Q: An aspartate on one of the target's helices sits beside a hydrophobic patch, facing a nanobody's CDR3. What are the two proteins?

The target, a MafI family immunity protein from Leeuwenhoekiella: MFADSLKTKIKELTKEILTDDWKANYSNKNTKSLGIQDAELIISDFLEHREYTCAFEHLEYVISETETQLTGEQAQKMEKLGLSLKMK

The starting nanobody: QVQLQESGGGLVQAGGSLRLSCAASGSINSNNMMGWYRQAPGKEREFVAAIIGDDITRYADSVKGRFTISRDNAKNTVYLQMNSLKPEDTAVYYCAVRFYSEGNKRYWGQGTQVTVSS

Here is the predicted structure of the unmutated complex.
Amino acid sequence: MFADSLKTKIKELTKEILTDDWKANYSNKNTKSLGIQDAELIISDFLEHREYTCAFEHLEYVISETETQLTGEQAQKMEKLGLSLKMK
Amino acid sequence: QVQLQESGGGLVQAGGSLRLSCAASGSINSNNMMGWYRQAPGKEREFVAAIIGDDITRYADSVKGRFTISRDNAKNTVYLQMNSLKPEDTAVYYCAVRFYSEGNKRYWGQGTQVTVSS
Repeated sequence: MFADSLKTKIKELTKEILTDDWKANYSNKNTKSLGIQDAELIISDFLEHREYTCAFEHLEYVISETETQLTGEQAQKMEKLGLSLKMK
Repeated sequence: QVQLQESGGGLVQAGGSLRLSCAASGSINSNNMMGWYRQAPGKEREFVAAIIGDDITRYADSVKGRFTISRDNAKNTVYLQMNSLKPEDTAVYYCAVRFYSEGNKRYWGQGTQVTVSS
């Protein structure tokens, strides 16, 4: 499997979804869970340890818990990543 | 400053179970990630499992479905229940805690040996 490709895709999609505006909105919405508040740091930590499934699972968790709306393109990227990680 | 002490390692036959414990001393609250890593001879240390906050759990693919991480915040202790053990699980298991809001500071335990005989 092309590990650098998975790391880059997860990292860039995380930045695309968990924007500064996203962070400001959820710090104001009384969502104080460590898993959400520090989501980008947690995902980055998993990526640096080559734990791509864990990083992706955390991104999925954050999107679901915060009901973040994805574009069609973003949703497709999430689905493709999920399929790639299950084939490992 | 935080100090971690693992216990519960030992020798077990393949298919058996062990429960590891890691007691943390010092100022620990639920704003952390606690987890387990392992290192077999001649291999790099690899991630095993983590619990983030109270109940968010993550597992390496190689242990998913066999290992369960949990914590007792009142005792500042994290546990790793290891079922269906395989010889490939043989390693020194290290407990770690990480504080993301404090410069990503990570503390390691001394390690506990787990040996799985075939």

A: That is the target's Asp45, next to its Leu41, Ile42 and Phe46. All structures and outcomes here are computed, not measured. Numbering runs sequentially along each chain, without an antibody scheme. Each round mutates the binder's baseline, the best design so far, and the residues it touches are the target's.

Q: Round 1 makes Asn32→Val in CDR1 and Ile56→Trp in CDR2. Asn32 grazes Leu34, while Ile56 rests on His58 and Tyr61. Is affinity likely to rise or fall?

A: It is predicted to fall sharply, with no reliable binding pose. Tryptophan may be too bulky there, but Val32 could also be responsible.

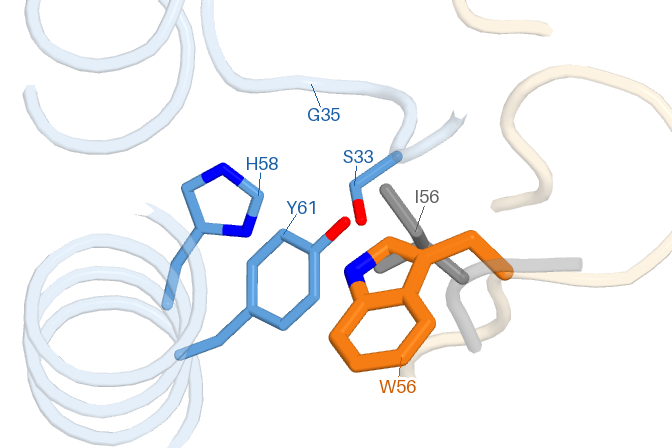
Ile56→Trp near the target's His58 and Tyr61, with the old side chain gray, the new one orange and target residues blue. Throughout, dashed lines are the polar contacts of just the one model drawn; only those that persist from model to model count as bonds in the text.

Q: Round 2 pairs Met33→Leu in CDR1 with Arg106→Asp in CDR3. Met33 brushes Leu34, Asp45 and Phe46; Arg106 salt-bridges Asp45 and hydrogen-bonds to His49. What is the verdict?

A: Very unfavourable in the prediction, and the binder's placement becomes uncertain. Asp106 would plausibly repel Asp45, although Leu33 is not tested alone.

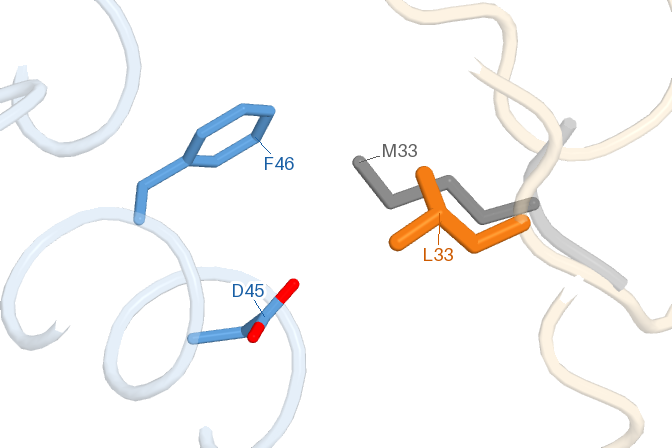
Met33→Leu near the target's Asp45 and Phe46, with the variant laid onto the earlier pose.

Q: Round 3 makes Arg106→Tyr alone, at that same contact with Asp45 and His49. Is it a better binder?

A: Yes, it is predicted to be, and it becomes the baseline. Tyr106 hydrogen-bonds to Asp45 and lies against His49. A neutral polar group may suffice here, since the binder's Arg98 already pairs with that aspartate.

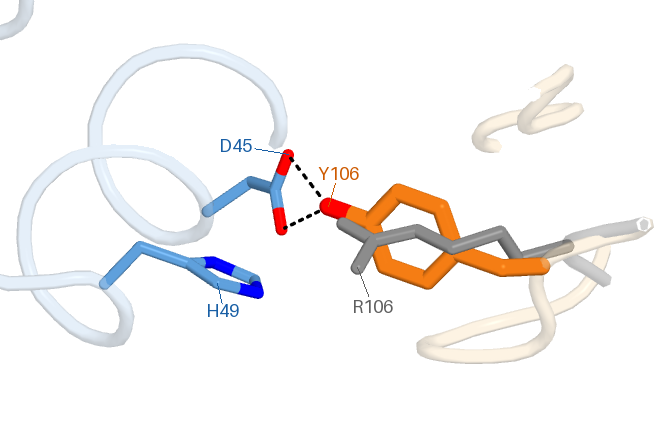
Arg106→Tyr beside the target's Asp45 and His49.

Q: Round 4 combines Arg58→Lys in CDR2 with Tyr106→Phe. Arg58 lies across Phe46, Cys54, Glu57 and His58, hydrogen-bonding to the histidine; Tyr106 meets Asp45 and His49. Gain or loss?

A: A large predicted loss, without a dependable pose. Lysine lacks arginine's flat guanidinium group and phenylalanine lacks the hydroxyl, so either could matter.

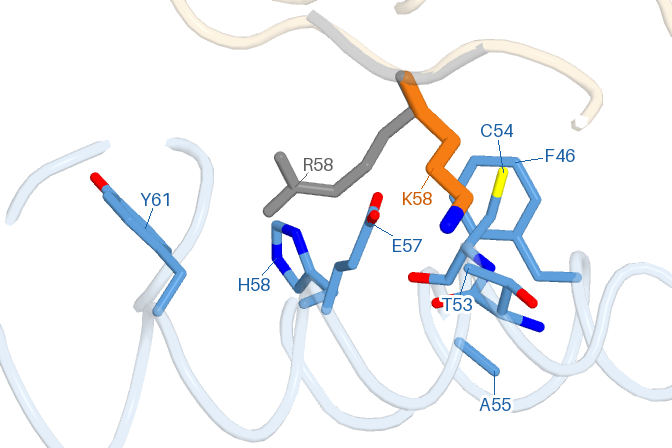
Arg58→Lys near the target's Phe46, Cys54, Glu57 and His58, overlaid on the earlier pose.

Q: Round 5 makes Tyr100→Met and Tyr106→Leu in CDR3. Tyr100 covers Asp38, Leu41 and Ile42, and Tyr106 bonds to Asp45. How do you judge it?

A: Unfavourable; predicted binding goes down. Met100 keeps Asp38 and Ile42 but misses Leu41, Leu106 makes no lasting contact, and the binder's Ile52 leaves Phe46. The flexible and shorter replacements probably cover this helix less well.

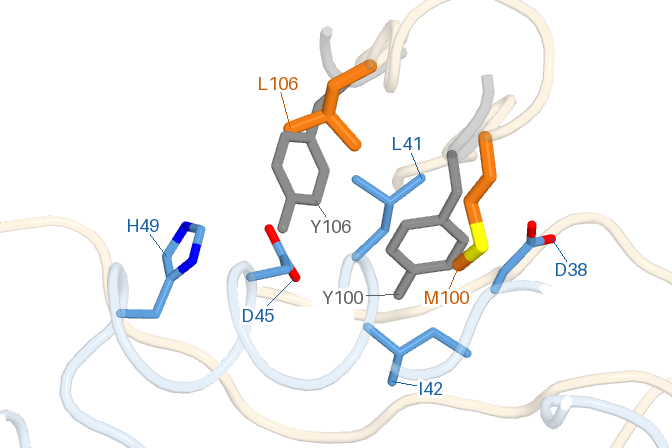
Tyr100→Met and Tyr106→Leu along the target's Asp38, Leu41, Ile42, Asp45 and His49.

Q: Round 6 makes Arg98→His and Tyr100→Lys in CDR3. Arg98 packs against and salt-bridges Asp45, while Tyr100 sits on Asp38, Leu41 and Ile42. Does this beat the baseline?

A: No, it is predicted to be far poorer, with no trustworthy pose. A charge over Leu41 and Ile42 may be costly, though the effect of His98 cannot be separated.

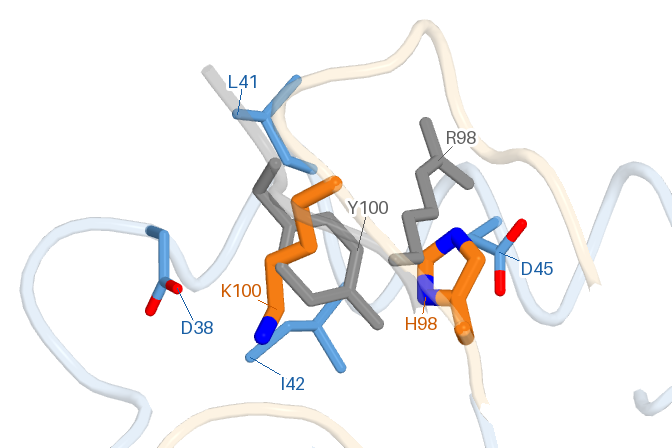
Arg98→His and Tyr100→Lys near the target's Asp38, Leu41, Ile42 and Asp45.

Q: Round 7 makes Tyr100→Phe, on that same Asp38, Leu41 and Ile42 surface. Which way does affinity move?

A: Likely neither way, so the baseline stays. Phe100 retains only Ile42, and the binder's Glu44 loses a salt bridge to the target's Arg50. The thinner contacts do not explain the level result.

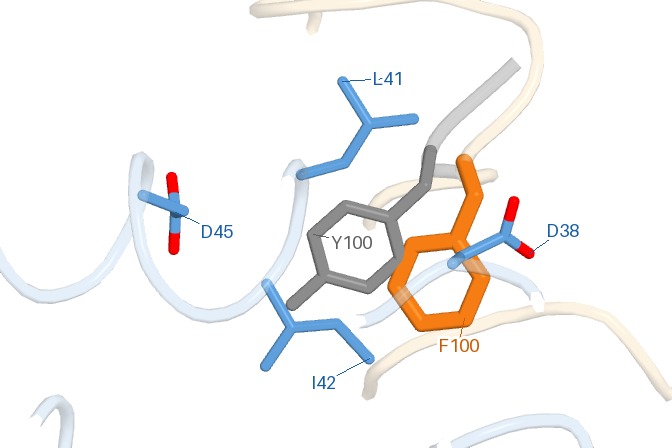
Tyr100→Phe beside the target's Asp38, Leu41, Ile42 and Asp45.

Q: Round 8 makes Tyr106→Gln, replacing the ring that meets Asp45 and His49. Your verdict?

A: Neutral; predicted binding is flat, and Tyr106 stays. Gln106 has no persistent contact, but the binder's Tyr100 picks up a hydrogen bond to Asp45, which may compensate.

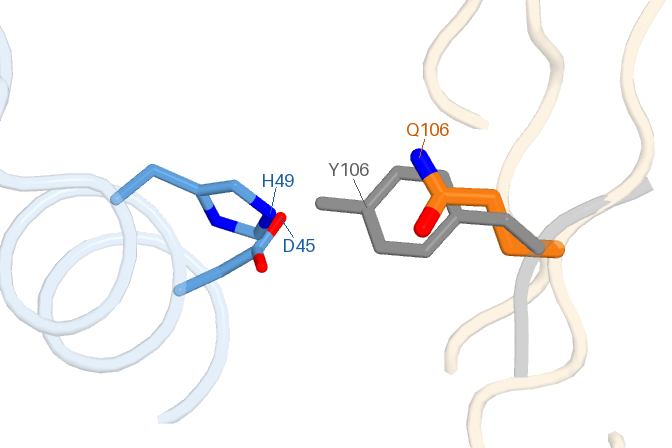
Tyr106→Gln near the target's Asp45 and His49.

Q: Round 9 pairs Asn31→Tyr in CDR1 with Tyr106→Phe. Asn31 rests on Leu34, and Tyr106 touches Asp45 and His49. Is the variant better?

A: No, it is modelled as a poorer binder. Tyr31 only grazes Asp38 and Phe106 has no stable contact, though the binder's Met33 reaches Phe46. Either lost interaction could explain the drop.

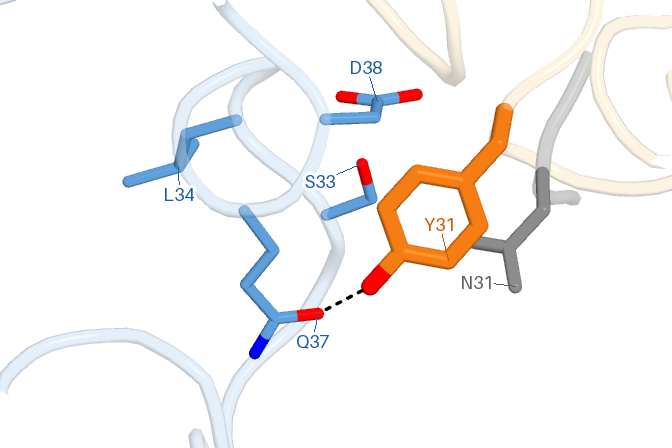
Asn31→Tyr near the target's Leu34 and Asp38.

Q: Round 10 makes Ser30→Leu in CDR1 and Ile52→Asn in CDR2. Ser30 skims Leu34, while Ile52 sits against Ile42 and Phe46. Is affinity gained or lost?

A: Much is predicted to be lost, and no convincing pose emerges. An amide probably suits that hydrophobic patch badly, but Leu30 may contribute.

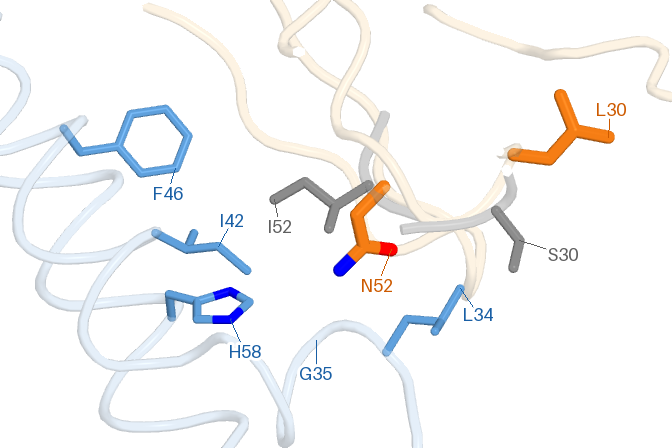
Ser30→Leu and Ile52→Asn near the target's Leu34, Ile42 and Phe46, superimposed on the earlier pose.

Q: Round 11 makes Arg58→Lys and Tyr106→Trp. Arg58 spans Phe46, Cys54, Glu57 and His58; Tyr106 meets Asp45 and His49. How does it rate?

A: Very unfavourable for predicted binding, again without a reliable pose. Lys58 is common to this round and round 4, whereas Phe106 still allows a pose in round 9. That points toward the lysine without isolating it.

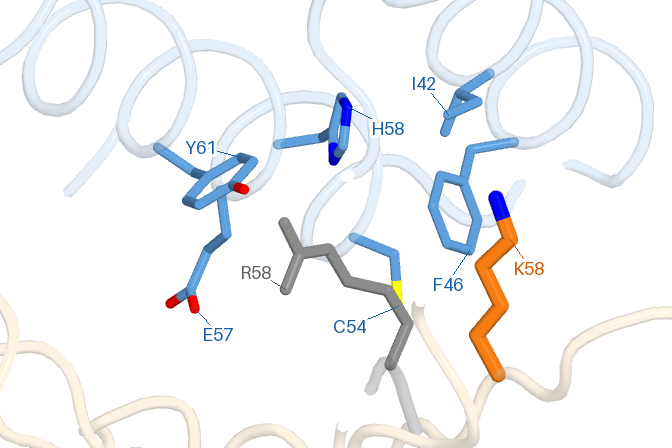
Arg58→Lys among the target's Phe46, Cys54, Glu57 and His58.

Q: Round 12 makes Arg58→Tyr and Tyr59→Ile in CDR2. Arg58 has those same partners, and Tyr59 just brushes Cys54. Does it improve on the baseline?

A: Yes, in the prediction, and both mutations carry forward. Tyr58 reproduces arginine's packing and its hydrogen bond to His58, suggesting that a flat, polar-tipped group fits. Ile59 still only brushes Cys54. The binder's Asn31 gains a hydrogen bond to the Gly35 backbone, and its Tyr37 replaces Tyr106 against His49. However, its Ile52 leaves Ile42 and Phe46, and its Asp61 nears the like-charged Glu51. Neither mutation can take sole credit.

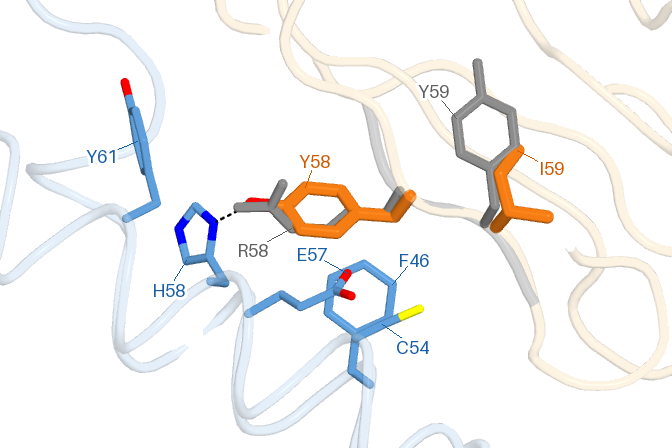
Arg58→Tyr and Tyr59→Ile beside the target's Phe46, Cys54, Glu57 and His58.

Q: Round 13 makes Tyr100→Phe on this baseline, where Tyr100 still covers Asp38, Leu41 and Ile42. Gain or loss?

A: Likely neither; affinity probably holds, and tyrosine stays. Phe100 keeps the same partners, suggesting that the ring matters more than the hydroxyl.

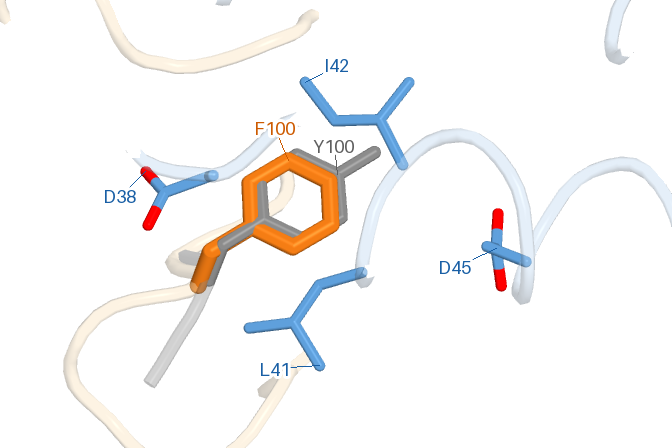
Tyr100→Phe against the target's Asp38, Leu41 and Ile42.

Q: Round 14 makes Ile52→Thr and Tyr58→Ser. Ile52 now touches Leu34, while Tyr58 spans Phe46, Cys54, Glu57 and His58. What is the verdict?

A: Predicted binding drops steeply, and the pose is unresolved. Serine is probably too small to cover that surface, and threonine also makes position 52 less hydrophobic.

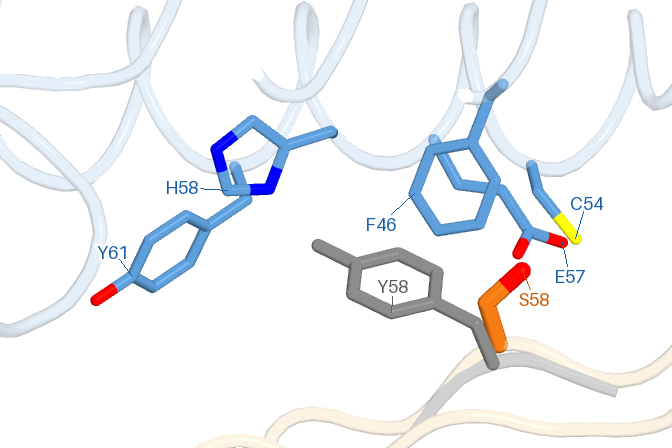
Tyr58→Ser near the target's Phe46, Cys54, Glu57 and His58, laid onto the earlier pose.

Q: Round 15 makes Tyr58→Arg and Arg98→Thr. Tyr58 packs around His58 and hydrogen-bonds to it, and Arg98 salt-bridges Asp45. Is this the better binder?

A: Yes, it is predicted to be, and it becomes the baseline. Arg58 keeps tyrosine's contacts. Thr98 scarcely reaches Asp45, but the binder's Tyr100 now packs against that aspartate and hydrogen-bonds to it. A smaller residue at 98 may make room for the ring, though the two mutations are not separated.

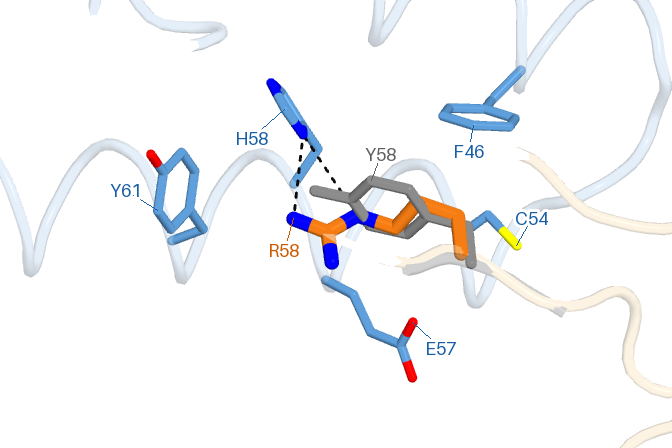
Tyr58→Arg beside the target's Phe46, Cys54, Glu57 and His58.

Q: Round 16 makes Asn29→Ser in CDR1, where Asn29 has no regular contact with the target. Does affinity shift?

A: It is expected to hold, so Asn29 stays. Serine makes no lasting contact either, as suits a position outside the interface.

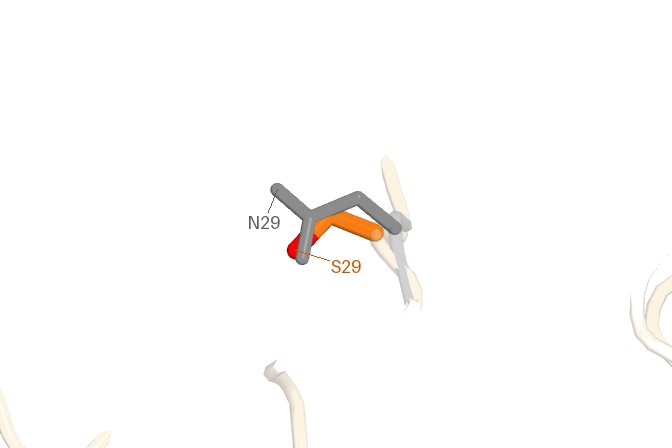
Asn29→Ser, with no target residue close enough to draw.

Q: Round 17 makes Tyr100→Phe and Tyr106→Arg. Tyr100 covers Asp38, Leu41, Ile42 and Asp45, and both tyrosines hydrogen-bond to Asp45. How do you judge it?

A: Unfavourable; computed binding goes down. Phe100 keeps the packing without the hydrogen bond, and Arg106 salt-bridges Asp45. The binder's Asp61 packs against Thr53, but its Asn31 and Ile52 leave Leu34 and its Met33 leaves Ile42. Given round 3, arginine is the likelier cause.

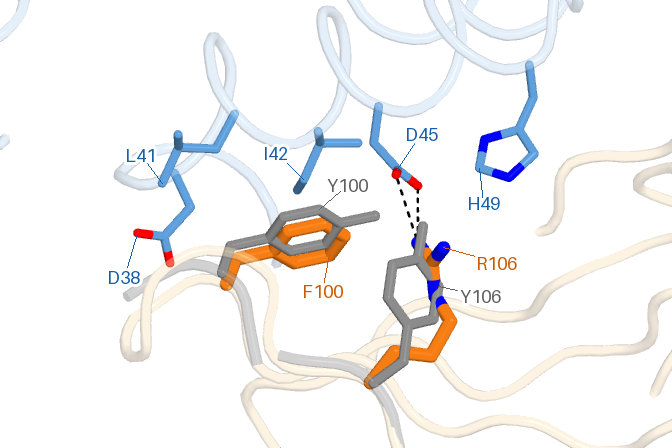
Tyr100→Phe and Tyr106→Arg along the target's Asp38, Leu41, Ile42, Asp45 and His49.

Q: Round 18 pairs Tyr100→Phe with Lys105→Ile in CDR3. Tyr100 has those same contacts, and Lys105 has no consistent partner. Is it better than the baseline?

A: No, they are predicted to be on par, and the baseline stands. Phe100 keeps the packing, Ile105 makes no steady contact, and the binder's Met33 leaves Ile42. Its Asn104 gains a hydrogen bond to Asp45, perhaps replacing the hydroxyl's.

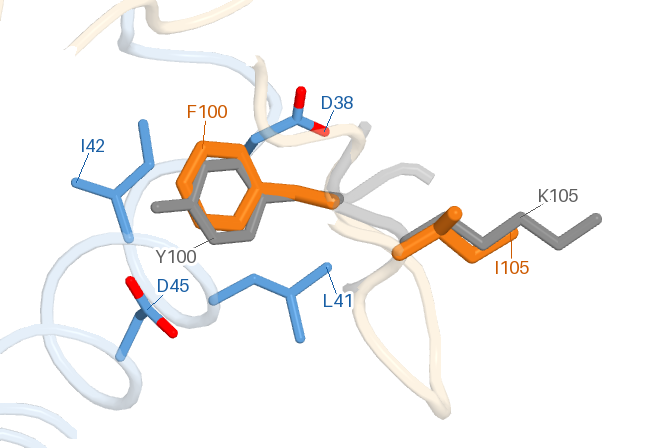
Tyr100→Phe and Lys105→Ile, with the target's Asp38, Leu41, Ile42 and Asp45.

Q: Which design is best overall?

A: The round 15 design, carrying Tyr59→Ile, Arg98→Thr and Arg106→Tyr. It has a confidently modelled interface and is predicted to bind far better than the start.

Its sequence: QVQLQESGGGLVQAGGSLRLSCAASGSINSNNMMGWYRQAPGKEREFVAAIIGDDITRIADSVKGRFTISRDNAKNTVYLQMNSLKPEDTAVYYCAVTFYSEGNKYYWGQGTQVTVSS

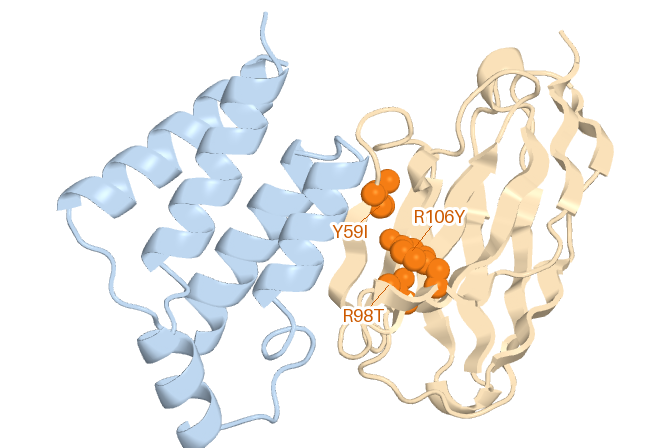
The final complex, with the target pale blue, the binder pale orange and side chains that differ from the start as orange spheres.

Q: What does this target want from a binder?

A: The predictions favor a large, flat, hydrogen-bonding side chain at binder position 58, arginine or tyrosine, across the target's Phe46, Cys54, Glu57 and His58. They favor an aromatic ring at 100 over Asp38, Leu41 and Ile42. Asp45 appears well served by neutral hydrogen-bond donors, with no salt bridge required: tyrosine at 106 outranks arginine, glutamine matches tyrosine, and threonine at 98 is compatible.

Around that core, the best model places the binder's Met33, Ile52 and Ile56 against the hydrophobic surface of Leu34, Ile42, Phe46 and Tyr61. In the framework, Tyr37 and Phe47 meet the target's His49, Asp61 bonds to its Thr53 and Lys88, and Lys64 pairs with its Glu57.

The predictions argue against lysine or serine at 58, polar residues at 52, tryptophan at 56, non-aromatic residues at 100, and an acidic or purely hydrophobic residue at 106. Each warning comes from paired mutations, so it is less certain than a single change would make it.